User: The target is an ArsR/SmtB family transcription factor from Rhodococcus corynebacterioides, and the binder is a 64-residue minibinder.
Target sequence: MSELADRLAALEARVAALESAGVSGAPASESDPHPSTGGVVGYSGDVHLAGDISWSMTYSPDGVLDLPPDRSVEVLAALGHPVRFAIVRALLRGPMSATALQESLDSLSAGRLYHHLKALTGARIVDQHARGDYRLAPRTVVPALVLMMASADIAGELR
Starting binder sequence: SNYILRKELTFKSPGGGTIEAILEVDRDGEVRLTIEINDDDDDPDVRDFRDYFEDLAADLAARR

Predicted structure:
């Protein structure tokens, strides 16, 4: 059987899976049960808030389920606090000094702010910019937006 | 899909440096990383992305 016929069959299977699933953007894997895959999950972003980042990732669901959880739980716990969520939301628009963050976040003491920033830097969500400002590391911009979007979707808060 | 994991980046720094990266792990566990940089590694964010992808690729290759 020719290589072209095999490629065409694979493409037709991908198109059929997309049409039946109703999912845009994520290619379907082959439909056979496969213990190492379980399909595909992914996200993408093309973000121009404080720089230009186009980032995409696909992963097998089985591969995701095999990931060690401890560092991922730390990231989720760091975002799972109202103040830290607000800090990350502010920093998605660009670097801010600790003073600017304190002013934007109402009634937060300097000591409380630094406690929250330490948790965010420990989770590798925020880093200290070269000029002493805080910012999201560029590698966390798209993932942070995806986590905010997915959590809002779960909570029934998408508008 | 031929991949367990595929990760793609295009980044343009405010300072003008750029990086494009593609990282793939196929179904046999083979890791492939392609990086293209247009700013001679002077930009710290471009360098941090390069280090991130190189470290991730090495970690994934070591998991076999």
What is this protein, and where does the binder sit?

Reply: ArsR/SmtB proteins are typically DNA-binding repressors, many of which respond to metal ions. The site centers on a target strand, Asp52 to Tyr59, with Arg135, Pro138 and Arg139 beside it. The binder's first strand, Ile4 to Lys12, pairs with the target strand through backbone hydrogen bonds, while its helix brings Asp45, Phe49 and Tyr52 to Trp55 and the Arg135 to Arg139 stretch. Nothing here has been made or tested in a laboratory: structures and outcomes alike are computed.

User: Start with p.Ser1Ala + p.Asp45Asn. What do the old residues do?

Reply: Binder Ser1 has no steady partner. Asp45 forms a salt bridge with target Arg135 and rests against Pro138. The double mutant underperforms the starting design in silico, so the start remains the running best. Asn45 keeps Pro138 and a hydrogen bond to Arg135, but it is neutral, so the charge pairing is gone; that may contribute. The two edits are not separated here.

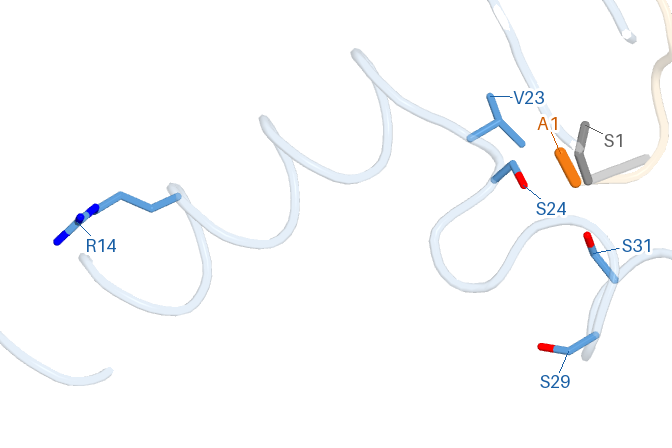
Close-up of p.Ser1Ala, old side chain gray and new one orange, with target Arg14, Val23, Ser24, Ser29 and Ser31 in blue. These views use one predicted model apiece and draw its polar contacts as dashes; some don't hold up in repeat predictions, and the text doesn't count them.

User: What about p.Asp40Pro, in a binder loop?

Reply: Asp40 has no steady contact with the target. The mutant draws level with the running best, which stays unchanged. Pro40 touches nothing either, which probably explains the flat result. A hydrogen bond from binder Arg27 to target His34 disappears, with no visible cost.

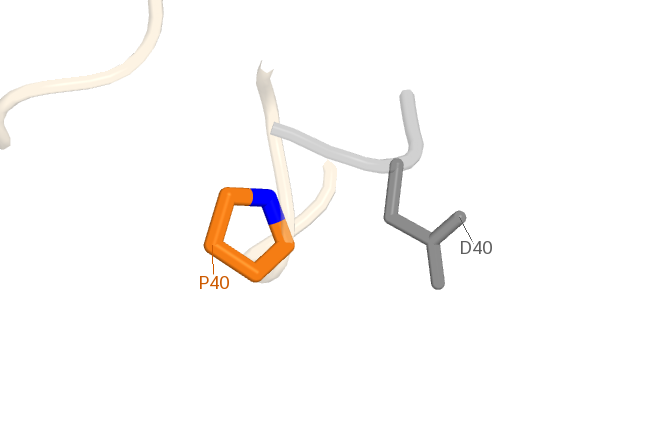
Close-up of p.Asp40Pro, with the old binder laid onto the new pose and no target residue close enough to be drawn.

User: Next is p.Phe49Met, on the helix. Phe49 looks central.

Reply: It lies against target Trp55, Pro138 and Arg139. Even so, the prediction puts the mutant on a par with the running best, which is kept. Met49 reaches the same three residues, so another large, nonpolar side chain seems able to fill this place.

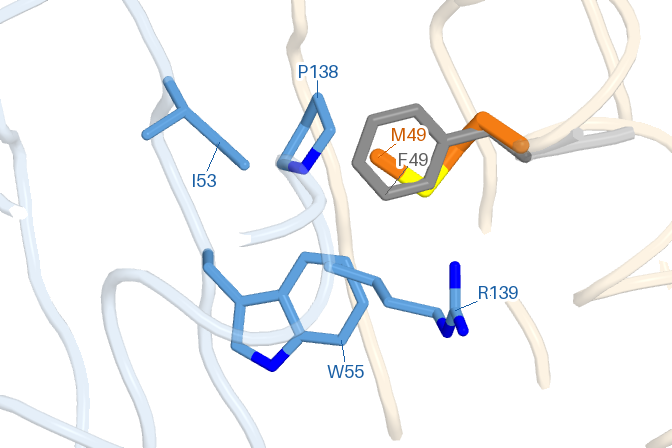
Close-up of p.Phe49Met with target Ile53, Trp55, Pro138 and Arg139.

User: Now two strand edits together: p.Leu9Asn + p.Phe11Leu.

Reply: Leu9 covers target Ile53 and Trp55; Phe11 covers Ile53 and Pro138. In the prediction this mutant comes out behind, and the running best stands. Asn9 keeps only Trp55 and Leu11 only Pro138, while the pose shifts and Phe49 loses Pro138 and Arg139. A polar residue and a smaller one probably cover this greasy patch less well, though the pair doesn't show which edit matters more.

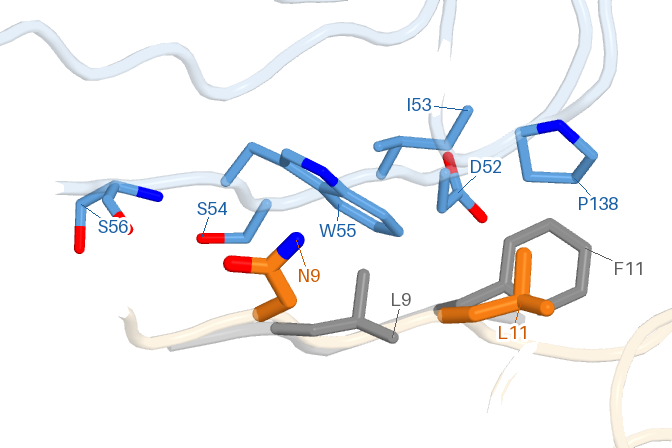
Close-up of p.Leu9Asn + p.Phe11Leu with target Asp52, Ile53, Ser54, Trp55, Ser56 and Pro138.

User: And p.Phe11Leu + p.Asp45Ala?

Reply: Phe11 again starts on Ile53 and Pro138, and Asp45 on Arg135 and Pro138. This mutant also underperforms in silico, leaving the running best in place. Leu11 only brushes Asp52 and Ile53, and Ala45 has no steady contact. Alanine cannot pair with an arginine's charge, a likely part of the loss, but the shares of the two edits remain unknown.

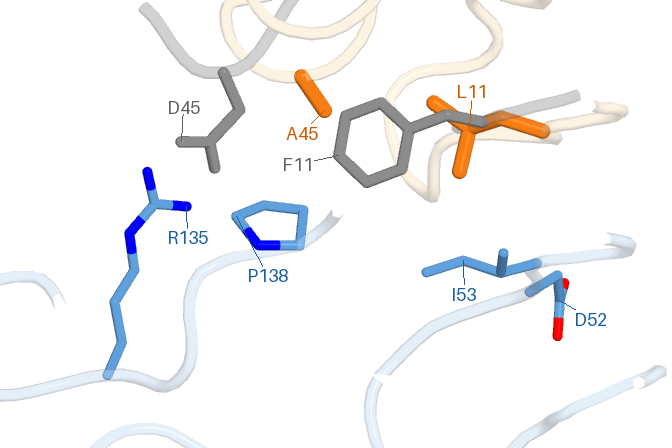
Close-up of p.Phe11Leu + p.Asp45Ala with target Asp52, Ile53, Arg135 and Pro138.

User: Then p.Arg6Met, mid-strand. Does the arginine side chain matter?

Reply: Arg6's listed contact is a backbone-to-backbone hydrogen bond with target Thr58. The mutant performs about as well as the running best, which is retained. Met6 keeps that bond, and since the side chain has no listed role, swapping it plausibly changes little.

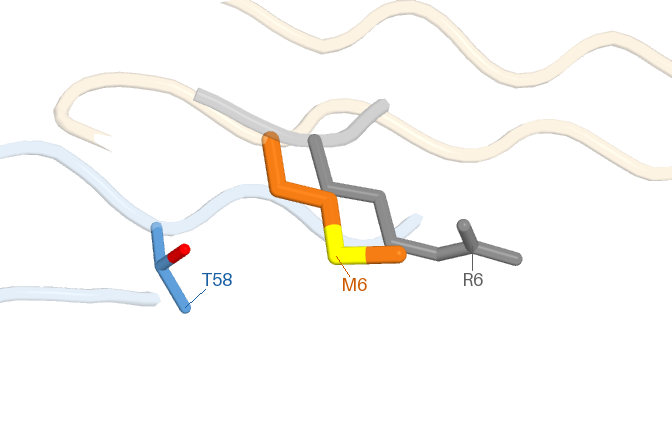
Close-up of p.Arg6Met with target Thr58.

User: How about p.Lys12Phe, at the end of the strand?

Reply: Lys12 pairs backbone to backbone with target Asp52. The mutant neither gains nor loses in the prediction, and the running best carries on. Phe12 keeps the backbone bond and lies against Asp52. An aromatic ring offers no charge to an acidic neighbor, which may be why the extra contact brings no benefit.

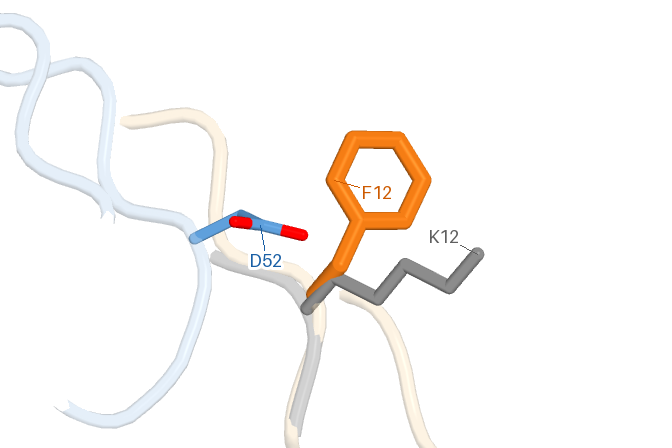
Close-up of p.Lys12Phe with target Asp52.

User: Back to the first residue, with p.Ser1Asp alone.

Reply: Ser1 has no steady contact to lose. The mutant matches the running best in silico, so nothing is carried forward. Asp1 finds no steady partner either, consistent with a position outside the working interface.

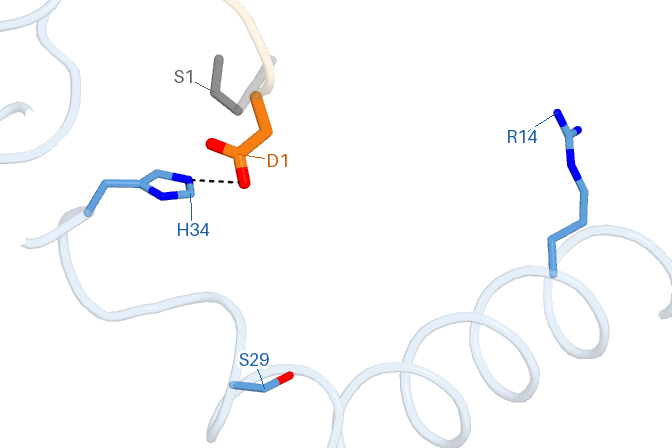
Close-up of p.Ser1Asp with target Arg14, Ser29 and His34.

User: Now p.Ile4Leu + p.Tyr52Lys, one edit on the strand and one on the helix.

Reply: Ile4 forms a backbone hydrogen bond with target Ser60, and Tyr52 lies against Trp55 and Arg139. The double mutant falls far behind in the prediction, and the running best stays. The model gives no reliable placement for this binder, so new contacts can't be read. Lysine does replace an aromatic ring with a positive charge near Arg139, a plausible problem, but the pair leaves the cause unresolved.

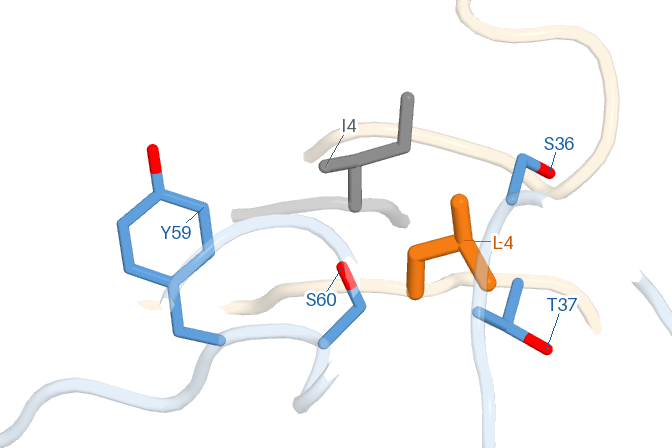
Close-up of p.Ile4Leu, with the variant laid onto the earlier design's pose and target Ser36, Thr37, Tyr59 and Ser60.

User: Next, p.Lys7Leu. What does Lys7 touch?

Reply: It lies along target Trp55 and Met57. The mutant outperforms the running best in silico and takes its place. Leu7 touches the same two residues, so the gain probably comes from the kind of contact: a nonpolar side chain suits tryptophan and methionine better than a charged one.

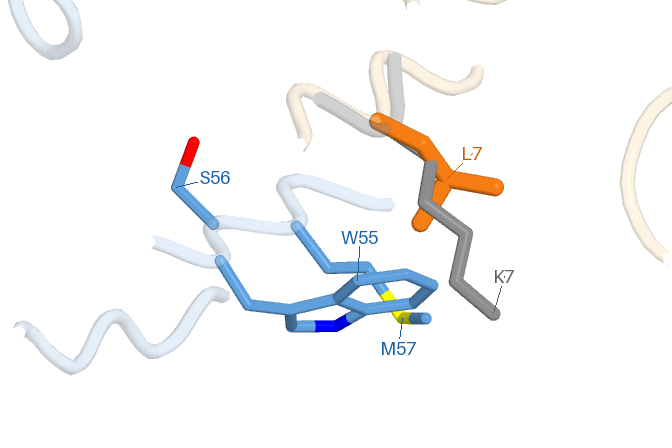
Close-up of p.Lys7Leu with target Trp55, Ser56 and Met57.

User: With Leu7 in place, what does p.Tyr3Leu do?

Reply: Tyr3, in the loop before the strand, has no steady target contact. The mutant is roughly equal to the running best, so Tyr3 stays. Leu3 makes no steady contact either, which fits the lack of change.

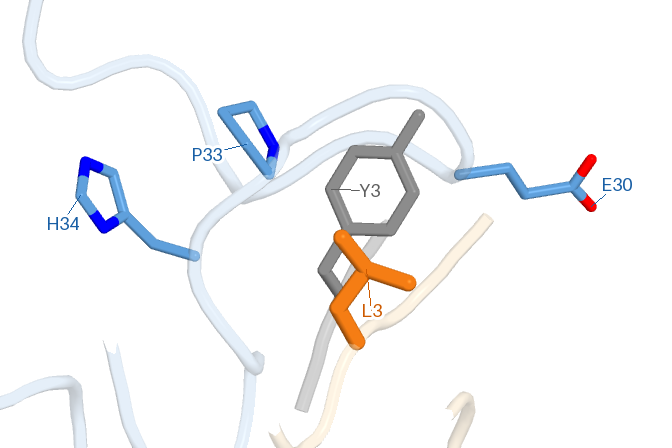
Close-up of p.Tyr3Leu with target Glu30, Pro33 and His34.

User: And p.Ser1Asn?

Reply: In this background Ser1 just grazes target Ser31. Again there is no real difference in the prediction, and the running best is kept. Asn1 loses even that light touch, which was probably worth little.

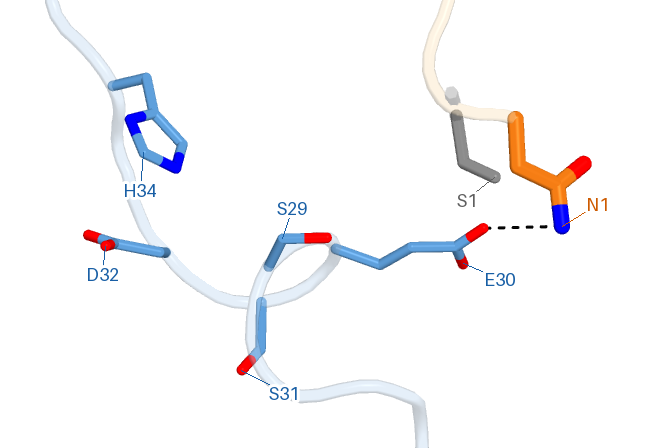
Close-up of p.Ser1Asn with target Ser29, Glu30, Ser31, Asp32 and His34.

User: Can p.Phe11Leu be judged by itself?

Reply: Yes, this is the single edit. Phe11 sits on target Ile53 and Pro138. Alone, the change still comes out behind, and the running best keeps Phe11. Leu11 holds Ile53 but not Pro138; being smaller, and lacking the ring, it probably cannot cover both.

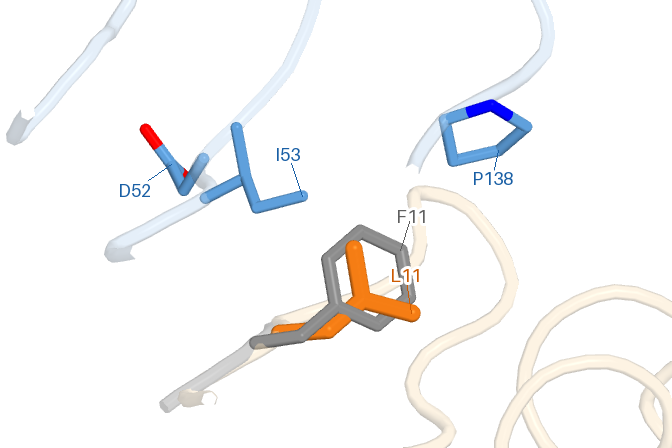
Close-up of p.Phe11Leu with target Asp52, Ile53 and Pro138.

User: Then p.Leu9Val, which trims a residue resting on Ile53 and Trp55?

Reply: This mutant comes out ahead in the prediction and becomes the running best. Val9 keeps Trp55 but not Ile53. The pose shifts: Tyr3 gains Pro33 and Pro14 gains Ala50 and Gly51, while Phe49 loses Ile53 and Phe53 loses Trp55. Valine is smaller but still nonpolar, which may allow the new fit, yet such a mixed exchange doesn't fully explain the gain.

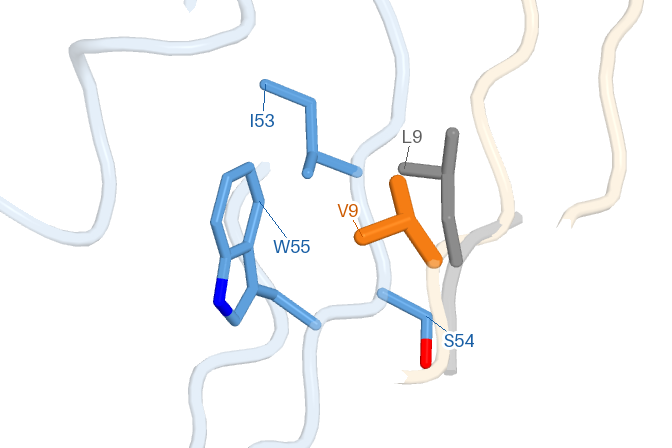
Close-up of p.Leu9Val with target Ile53, Ser54 and Trp55.

User: What of p.Thr10Ile, next door?

Reply: Thr10 contributes a backbone-to-backbone hydrogen bond with target Ser54. The mutant finishes even with the running best, which keeps Thr10. Ile10 preserves the bond, likely the main role here. The pose moves a little and Tyr3 leaves Pro33, with no clear effect on the outcome.

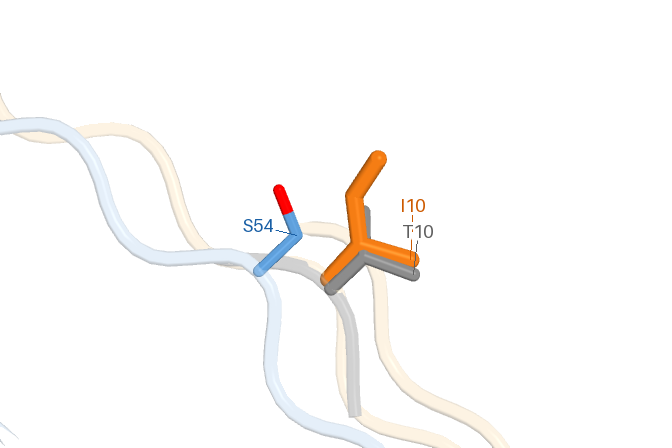
Close-up of p.Thr10Ile with target Ser54.

User: Now p.Asp48Glu, which keeps the charge on the helix.

Reply: Asp48 forms a salt bridge with target Arg139. The longer acid underperforms in silico, and the running best retains Asp48. Glu48 actually bridges both Arg135 and Arg139, but it also comes close to target Asp127. Repulsion between those like charges may offset the extra pairing; the contacts alone don't settle it.

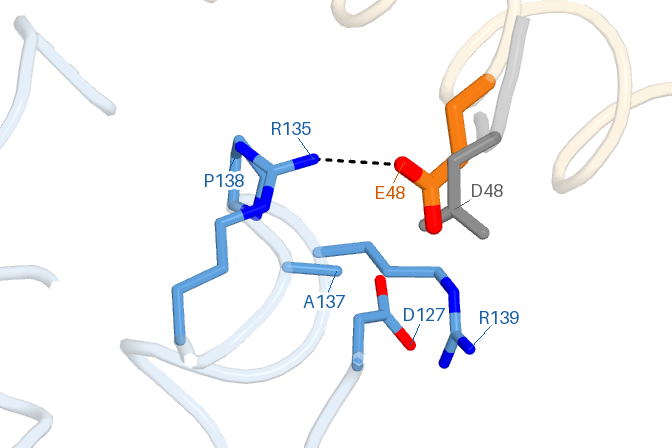
Close-up of p.Asp48Glu with target Asp127, Arg135, Ala137, Pro138 and Arg139.

User: And p.Lys12Arg + p.Leu60Gln?

Reply: Lys12 has its backbone bond with target Asp52, and Leu60, on the helix, only skims Tyr59. The double mutant outperforms in silico and is the new running best. Arg12 keeps the backbone bond and adds a salt bridge with Asp52, a likely contributor because the charges are opposite. Gln60 still only skims Tyr59, but its share is not isolated.

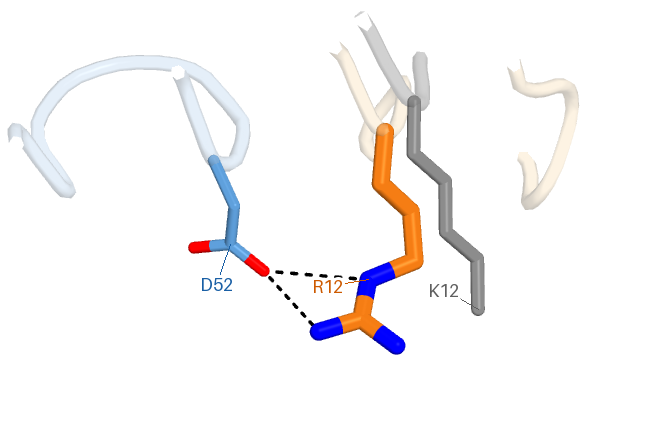
Close-up of p.Lys12Arg with target Asp52.

User: Does p.Phe11Tyr work, given that Phe11 covers Ile53 and Pro138?

Reply: It ties with the running best, which therefore keeps Phe11. Tyr11 still covers both residues, so an aromatic ring seems to be what counts, with the added hydroxyl making little difference. Pro14 loses Ala50, without visible penalty.

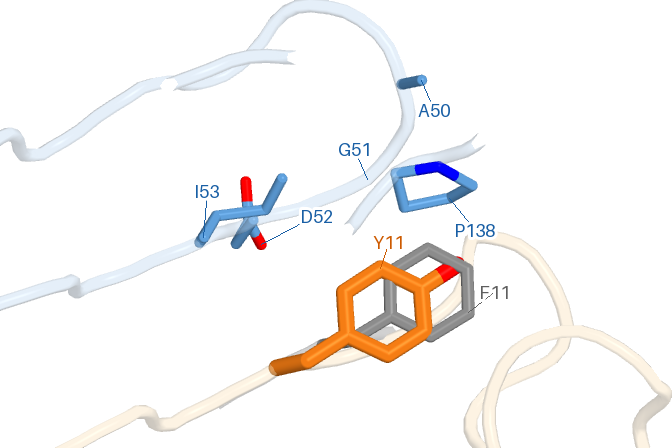
Close-up of p.Phe11Tyr with target Ala50, Gly51, Asp52, Ile53 and Pro138.

User: Which design is best overall?

Reply: The one carrying p.Lys7Leu + p.Leu9Val + p.Lys12Arg + p.Leu60Gln. It comes out far ahead of the starting design in the prediction, and its modelled interface is confident.
Best design sequence: SNYILRLEVTFRSPGGGTIEAILEVDRDGEVRLTIEINDDDDDPDVRDFRDYFEDLAADQAARR

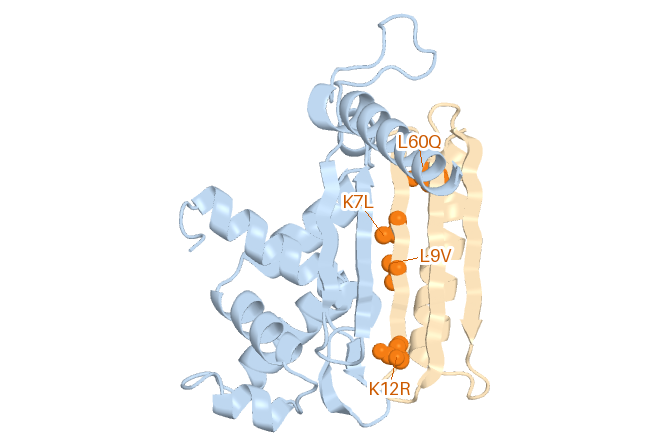
The whole final complex, target pale blue and binder pale orange, with the side chains that differ from the start as orange spheres.

User: So what does this target want from a binder?

Reply: The predictions favor a strand, Ile4 to Arg12, that pairs along the target's Asp52 to Ser60. Positions 6 and 10 act mainly through their backbone, and the side chains tried there are interchangeable.

Positions 7, 9 and 11 carry the nonpolar face. Leucine is favored at 7, against Trp55 and Met57, and valine at 9, against Trp55. Position 11 calls for an aromatic residue spanning Ile53 and Pro138: phenylalanine and tyrosine do equally well, and leucine falls short even alone. Asparagine at 9 is best avoided, though it was tried only alongside Phe11Leu.

At position 12, arginine is favored for its charge pairing with Asp52, with some doubt because Leu60Gln came with it; phenylalanine gave no gain.

On the helix, the predictions favor aspartate at 48, near Arg139, over the longer glutamate. Aspartate at 45 also looks valuable facing Arg135, but both replacements came with other edits. Position 49 needs a large nonpolar side chain, either phenylalanine or methionine. Tyr52 is safest kept, since lysine there was part of the worst mutant, although Ile4Leu shares the blame.

Positions 1, 3 and 40 have little hold on the target, and the single edits tried there change little. The better-supported gains come from matching the strand's nonpolar and charged neighbors.